An aspartate on a short loop, just ahead of a helix bearing a histidine and two glutamates, gives this binding site its character. It belongs to an archaeal HTH bat-type domain-containing protein, and the binder facing it is a nanobody.

Target sequence: MRKVVMRWNITSIQGAKELSKILNICERIEVLAHLGVSPDGIVQLAEVKVREGHDVHELSELDSFKVMDIHEENEDGVLISLLCTHTLAKSAIELSNLHLQCPYGIDAERGMEMRISGLTGAMRRFLALLRLILPPDKVSVITMRNGVVNGWAELLTERQQEVLRFAVERGYYENNKGITIKELAEEMGISRSTFGGHLQQSEKAILTKVGHDLE

Starting nanobody: QVQLQESGGGLVQAGGSLRLSCAASERISRNYFMGWFRQGPGKEREFAAAISWSGRLTYYADSVKGRFTISRDNDKNTVYLQMNSLKPDDTAVYYCAAIKFLKPKDFTADQPDAYWGQGTQVTVSS

A model of the two together, with the target as the first chain:
Amino acid sequence: MRKVVMRWNITSIQGAKELSKILNICERIEVLAHLGVSPDGIVQLAEVKVREGHDVHELSELDSFKVMDIHEENEDGVLISLLCTHTLAKSAIELSNLHLQCPYGIDAERGMEMRISGLTGAMRRFLALLRLILPPDKVSVITMRNGVVNGWAELLTERQQEVLRFAVERGYYENNKGITIKELAEEMGISRSTFGGHLQQSEKAILTKVGHDLE
Amino acid sequence: QVQLQESGGGLVQAGGSLRLSCAASERISRNYFMGWFRQGPGKEREFAAAISWSGRLTYYADSVKGRFTISRDNDKNTVYLQMNSLKPDDTAVYYCAAIKFLKPKDFTADQPDAYWGQGTQVTVSS
């Protein structure tokens, strides 16, 4: 499994035929989730900051986009269901071993960033196509040492990582969890206080780092 | 609640012109289209024209394309339908509507979130 981060600056987006037209309509479009994926394209849940004097329906005049529904509206943005039929979206669907991580989008000040994970063969084929259609300005490969595992592994001891992984795997953090710290500790063969202590320290370390990074 | 009030209907000879107006009682969300539907004698209500809030998108039924022009003035919360080269077949009650979800090829009177005016009669005599 490989993870790749791809970035496009504003100039590259402005050189892209249809993506530049998006920036004429809106200041920002952010895809929060994929509501459906089919051979026809991707139905996206998107938040759109529409430019003054424009409206969200103008997105449907683009060749590769159609507004399918409007869920929420306010002065700061519009939440919509947006069908994307762009060649890249269709190609990603045909390469079924790829996962595009949400959120992603286009911003008039920051450009575009996309995070994709998948099998090495599928990733290689998609990147080859992407370089022909919409070449990124920067491509960063996330190794196991640099990925999510590496990002928090230095914050946690080996025991803390094991305890956290076990809690996640057993559904401890699910909305309707049925398992307790006592049960998790018994399953790992350690005391309740030892399990709870490791888990609490893991949560504290990770949440503290996340909180500082939000600054 | 938004109320829509049409005006400008009446009797006109074939080949003549009329301009319909539709005033909204308060601001319409910029996510709504404003449009006109019409119902002729013994006929079903049919789409005539629609315009987006920005004015950048306009749609017309084939039967009126080239003869009718839709426009809007957002400062006045008003939409207009300029009807030129009128034909007896244009005789109908014309309804103003505000439509949130738009399917250009399949516009129907059965829009679940639509606001409707009371209608104004247009009669085109031979």

All structures and binding effects here are computed, so however believable, none is a measurement. Residues are numbered sequentially along each chain, without an antibody numbering scheme.

In the starting model, the nanobody's CDR2 loop meets that aspartate, target D55, and the adjoining helix. CDR1 spans target H57, I70 and E73, while CDR3 rests on target M68 through I70. Each variant makes replacements in the nanobody and is compared with the baseline, the best design so far.

## R30S+S52T

Q: What happens with R30S in CDR1 and S52T in CDR2?

A: The pair is computed to be unfavorable. In the baseline, binder R30 only grazes the target loop, while S52 hydrogen-bonds to target D55. Threonine keeps a hydroxyl, but its extra methyl may crowd that bond. The variant cannot be placed reliably, so neither replacement can be singled out.

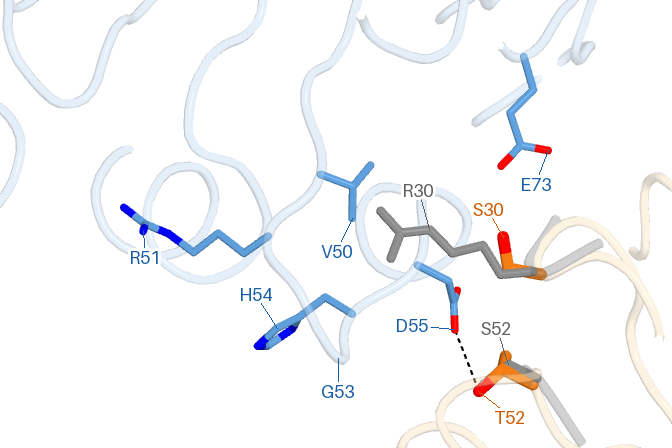
R30S+S52T near target R51, H54 and D55, with old side chains in gray, new ones in orange and target residues in blue. In every panel, a dashed line is a polar contact in that particular model; the discussion ignores those that don't recur across predictions.

## L57V

Q: What does shortening a CDR2 side chain with L57V do?

A: The modelled interface improves greatly, and this variant becomes the baseline. Leucine lay against target H57, E58 and E61, whereas valine touches only the glutamates. Binder F101 also loses contact with target M68. These losses alone do not explain the gain, though a compact nonpolar group may let CDR2 settle more comfortably against the helix.

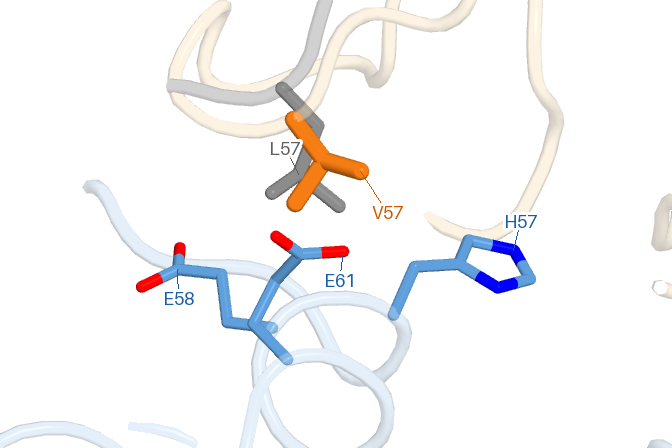
L57V beside target H57, E58 and E61.

## S52P+F101L

Q: How does S52P in CDR2 fare alongside F101L in CDR3?

A: This is a much poorer predicted binder, with no dependable pose. Proline removes the hydroxyl that bonded to target D55 and restricts the backbone. Leucine replaces a ring that rested on target D69. Either could contribute, and neither is kept.

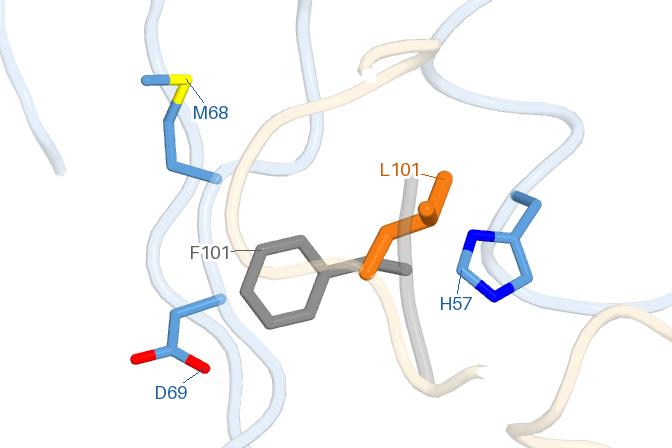
F101L, overlaid on the baseline's pose, with target H57, M68 and D69.

## W53K

Q: What follows when W53K puts a positive charge in CDR2?

A: The modelled interface deteriorates sharply. The tryptophan covered target G53, and its backbone hydrogen-bonded to target D55. With lysine, no convincing arrangement emerges. Glycine leaves the target backbone exposed, which probably suits a broad ring better than a flexible charged chain, even with acidic residues nearby.

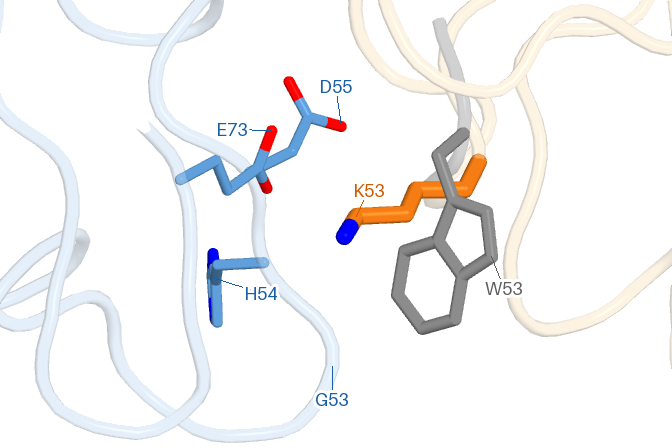
W53K near target G53, H54 and D55.

## N31S+R56G

Q: What is the effect of N31S in CDR1 together with R56G in CDR2?

A: The combination is computed to be strongly unfavorable. Binder S31 keeps the hydrogen bonds to target H57 and E73 but gives up packing against I70 and V78. Glycine loses everything binder R56 supplied: a salt bridge to target E58, a hydrogen bond to the G53 backbone and packing against H54 and E58. Binder Y59's bond to target E61 also goes. The arginine is a plausible cause, though this pair cannot isolate it.

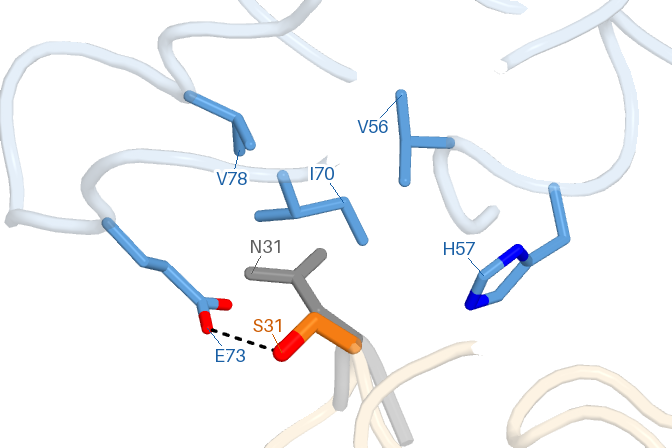
N31S among target H57, I70, E73 and V78.

## N31G+S52I

Q: Where do N31G in CDR1 and S52I in CDR2 take the design?

A: They yield a far poorer predicted binder that cannot be confidently positioned. Glycine has no side chain to reach target I70, V78 or E73 as asparagine did. Isoleucine puts hydrocarbon where a hydroxyl met target D55. Both loops may therefore lose a polar attachment point.

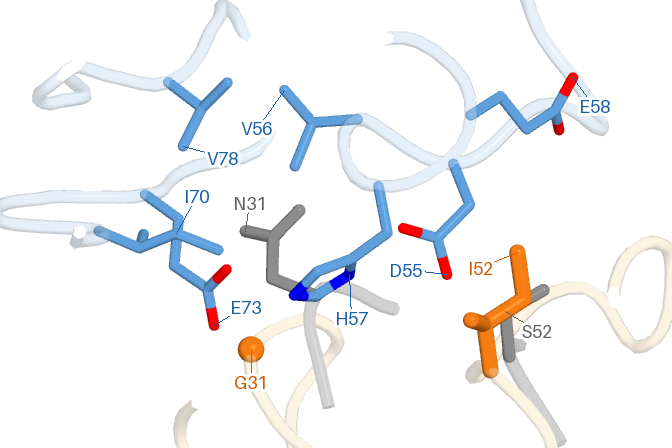
N31G+S52I with target D55, H57, I70 and E73.

## V57Y

Q: How does the target helix take to an aromatic ring from V57Y?

A: The modelled interface deteriorates severely. Binder V57 sat against target E58 and E61, and the tyrosine variant has no trustworthy pose. Since valine also outperformed leucine, limited room at this CDR2 position is a reasonable inference.

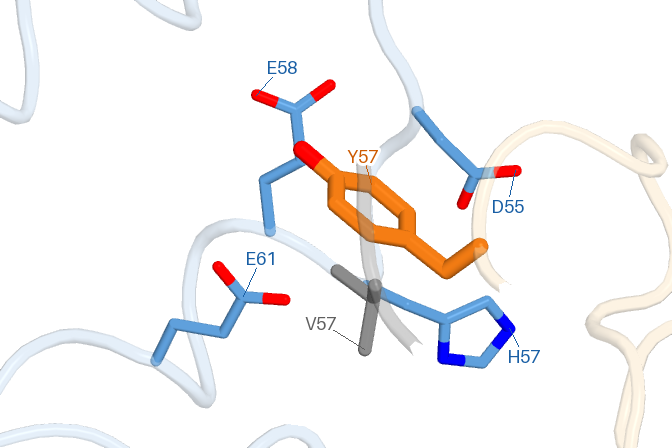
V57Y beside target H57, E58 and E61.

## W53F

Q: What comes of exchanging one CDR2 aromatic for another with W53F?

A: The exchange is computed to be unfavorable. Phenylalanine merely brushes target D55, without tryptophan's packing on G53 or its backbone bond to D55. Hydrogen bonds from binder R30 to target R51 and from binder K100 to target H57 vanish too. The larger ring seems to help seat the neighboring loops.

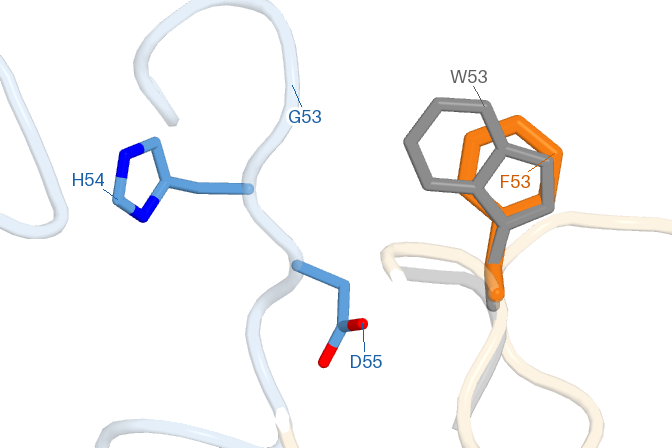
W53F next to target G53, H54 and D55.

## F33Q

Q: What if F33Q makes this CDR1 position polar?

A: The result is a much poorer predicted binder. Binder F33 lay against target H57, and with glutamine the nanobody's placement becomes uncertain. A flexible amide probably cannot replace the flat surface that phenylalanine offers a histidine ring.

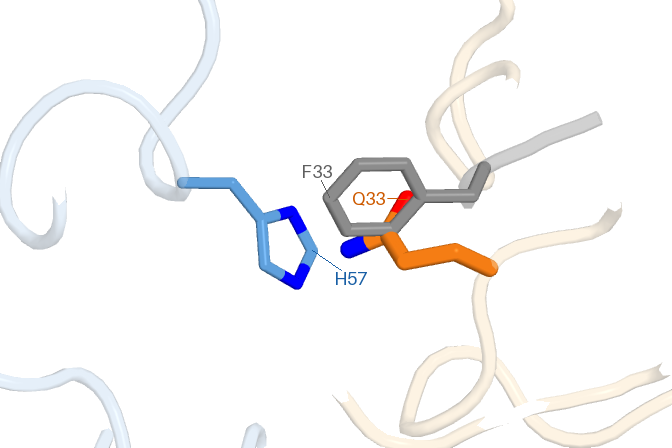
F33Q beside target H57.

## R56V

Q: How does CDR2 respond to R56V?

A: The modelled interface deteriorates greatly, leaving no reliable pose. Arginine reached the backbone of target G53, leaned on H54 and paired with the charge of E58. Valine is short and has neither charge nor side-chain hydrogen-bond donors, which likely accounts for the decline.

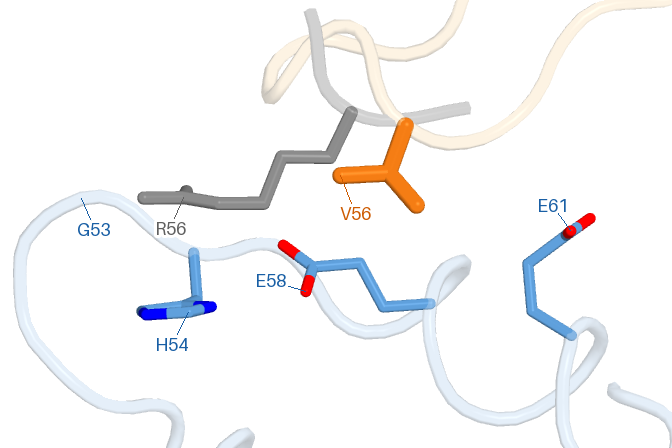
R56V near target G53, H54 and E58.

## F33M+V57I

Q: What do two nonpolar replacements, F33M in CDR1 and V57I in CDR2, do together?

A: They are computed to be highly unfavorable. Methionine removes the ring facing target H57, and isoleucine adds a carbon where valine met target E58 and E61. Shape may matter at both spots, but the pose is uncertain and the two effects cannot be separated.

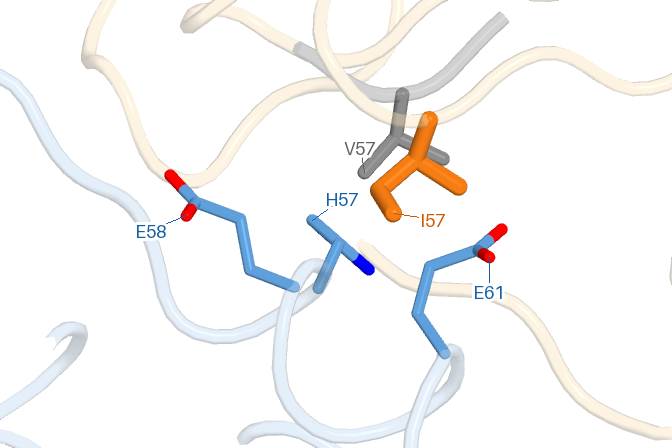
V57I with target H57, E58 and E61.

## N31I+S54D

Q: How does the design fare with N31I in CDR1 and S54D in CDR2?

A: It becomes a far poorer predicted binder, without a credible pose. Binder S54 hydrogen-bonded to target D55 and E58, so an aspartate there would be expected to repel both. Isoleucine, meanwhile, cannot reproduce the side-chain bond from binder N31 to target E73.

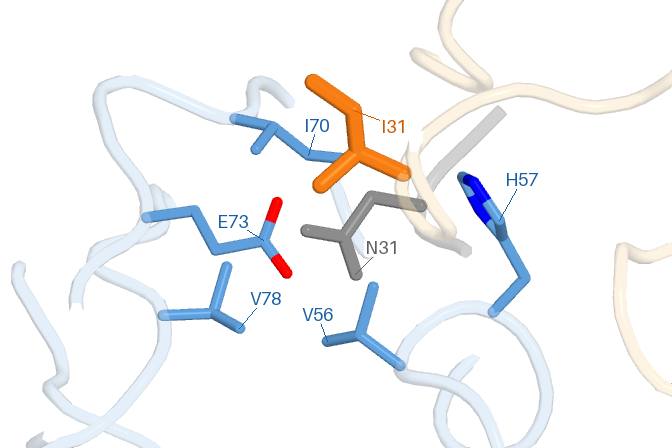
N31I, superimposed on the baseline's pose, among target H57, I70, E73 and V78.

## S52N+S54D

Q: What happens when S52N+S54D replaces two CDR2 serines?

A: The modelled interface deteriorates steeply, and the variant's position is unresolved. Both serines hydrogen-bonded to target D55. Asparagine can still donate a bond but may be too long, while aspartate brings negative charge to an acidic patch. S54D has a partner in both its variants, so its own cost remains an inference.

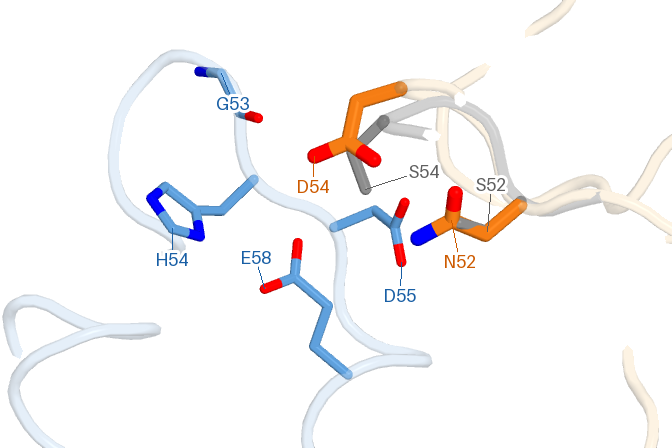
S52N+S54D, laid over the baseline's pose, near target H54, D55 and E58.

## V57T

Q: What does V57T, which trades a methyl for a hydroxyl, do in CDR2?

A: This replacement is computed to be very unfavorable. Valine's packing against target E58 and E61 gives way to a complex that cannot be modelled confidently. Threonine is nearly the same shape, suggesting that nonpolar character matters as well as size, perhaps for contact with the glutamates' hydrocarbon stems.

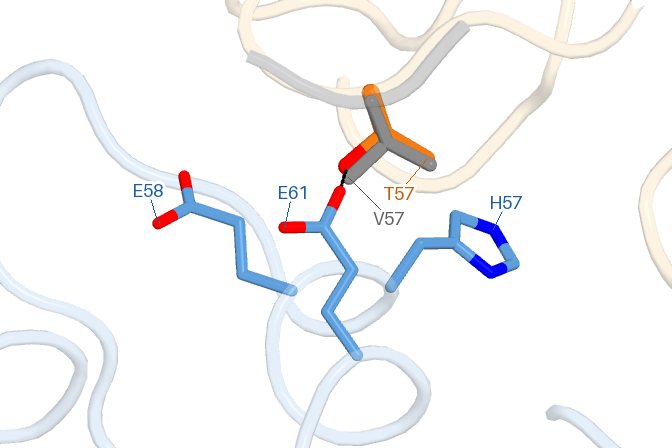
V57T alongside target H57, E58 and E61.

## N31S+F101N

Q: What results from N31S in CDR1 combined with F101N in CDR3?

A: The variant is a better predicted binder and becomes the baseline, with L57V retained. Binder S31 keeps the bonds to target H57 and E73 and the contact with I70, losing V78. Binder position 101 trades packing on target D69 for a hydrogen bond to the I70 backbone, a natural partner for an amide.

The gain comes despite lost bonds from binder Y59 to target E61 and from binder K100 to target H57. Neither replacement is tested alone, so the credit belongs to the pair. Serine's acceptance here does suggest that R56G was the larger problem earlier.

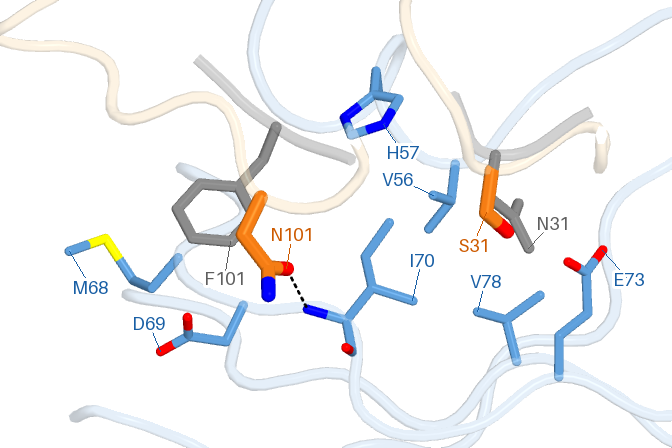
N31S+F101N with target H57, D69, I70 and E73.

## R56T

Q: How does a small polar residue, introduced by R56T, perform in CDR2?

A: The modelled interface deteriorates. Threonine still touches target E58 but loses the salt bridge, the H54 contact and the bond to the G53 backbone. Binder R30 also lets go of target R51. As with valine and glycine, arginine's reach and charge appear to be missed.

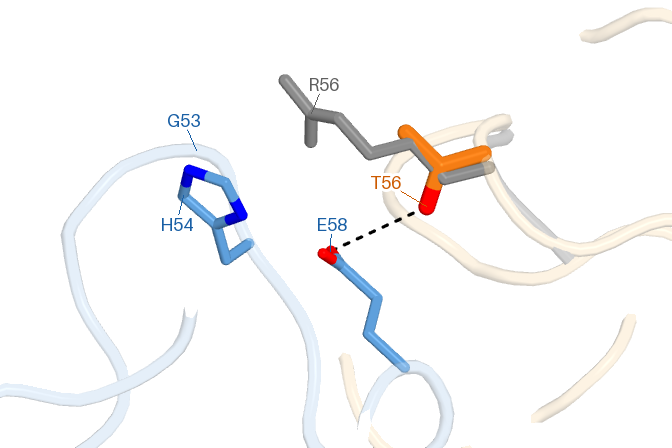
R56T beside target G53, H54 and E58.

## Y59M

Q: What difference does Y59M make at the edge of CDR2?

A: The modelled interface is essentially unchanged, and the baseline stays. By now the tyrosine only skims target S60 and E61, and methionine makes no lasting contact, so there was probably little to lose. Binder R30's bond to target R51 disappears without evident cost.

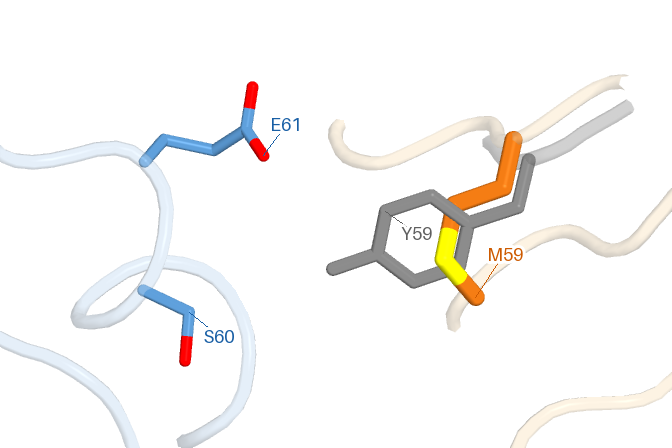
Y59M near target S60 and E61.

## What this target wants

The best design carries N31S+L57V+F101N. It is a far better predicted binder than the starting nanobody, although confidence in its interface is only moderate.

Final sequence: QVQLQESGGGLVQAGGSLRLSCAASERISRSYFMGWFRQGPGKEREFAAAISWSGRVTYYADSVKGRFTISRDNDKNTVYLQMNSLKPDDTAVYYCAAIKNLKPKDFTADQPDAYWGQGTQVTVSS

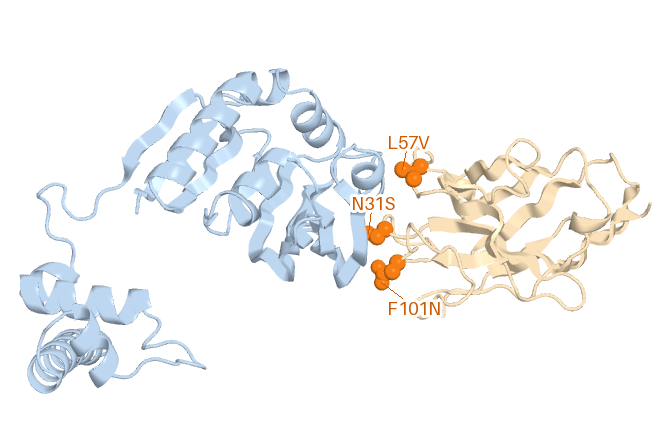
The final complex, with the target in pale blue, the binder in pale orange and the side chains from N31S+L57V+F101N as orange spheres.

The predictions favor a CDR2 closely matched to the target's loop and acidic helix. That means small hydroxyls at binder 52 and 54 for target D55, tryptophan at 53 over target G53 and H54, and arginine at 56 to pair with target E58. Binder 57 does best with compact, nonpolar valine.

Elsewhere, they favor an aromatic ring at binder 33 against target H57, and a small hydrogen-bonding residue at 31 for target E73, combined with asparagine at 101 for the target I70 backbone. Binder 59 appears more tolerant.

The models argue against bulk or polarity at binder 57, shortening R56, and giving up the rings of F33 or W53. On the less direct evidence of paired replacements, they also discourage larger residues at binder 52 and negative charge at 54.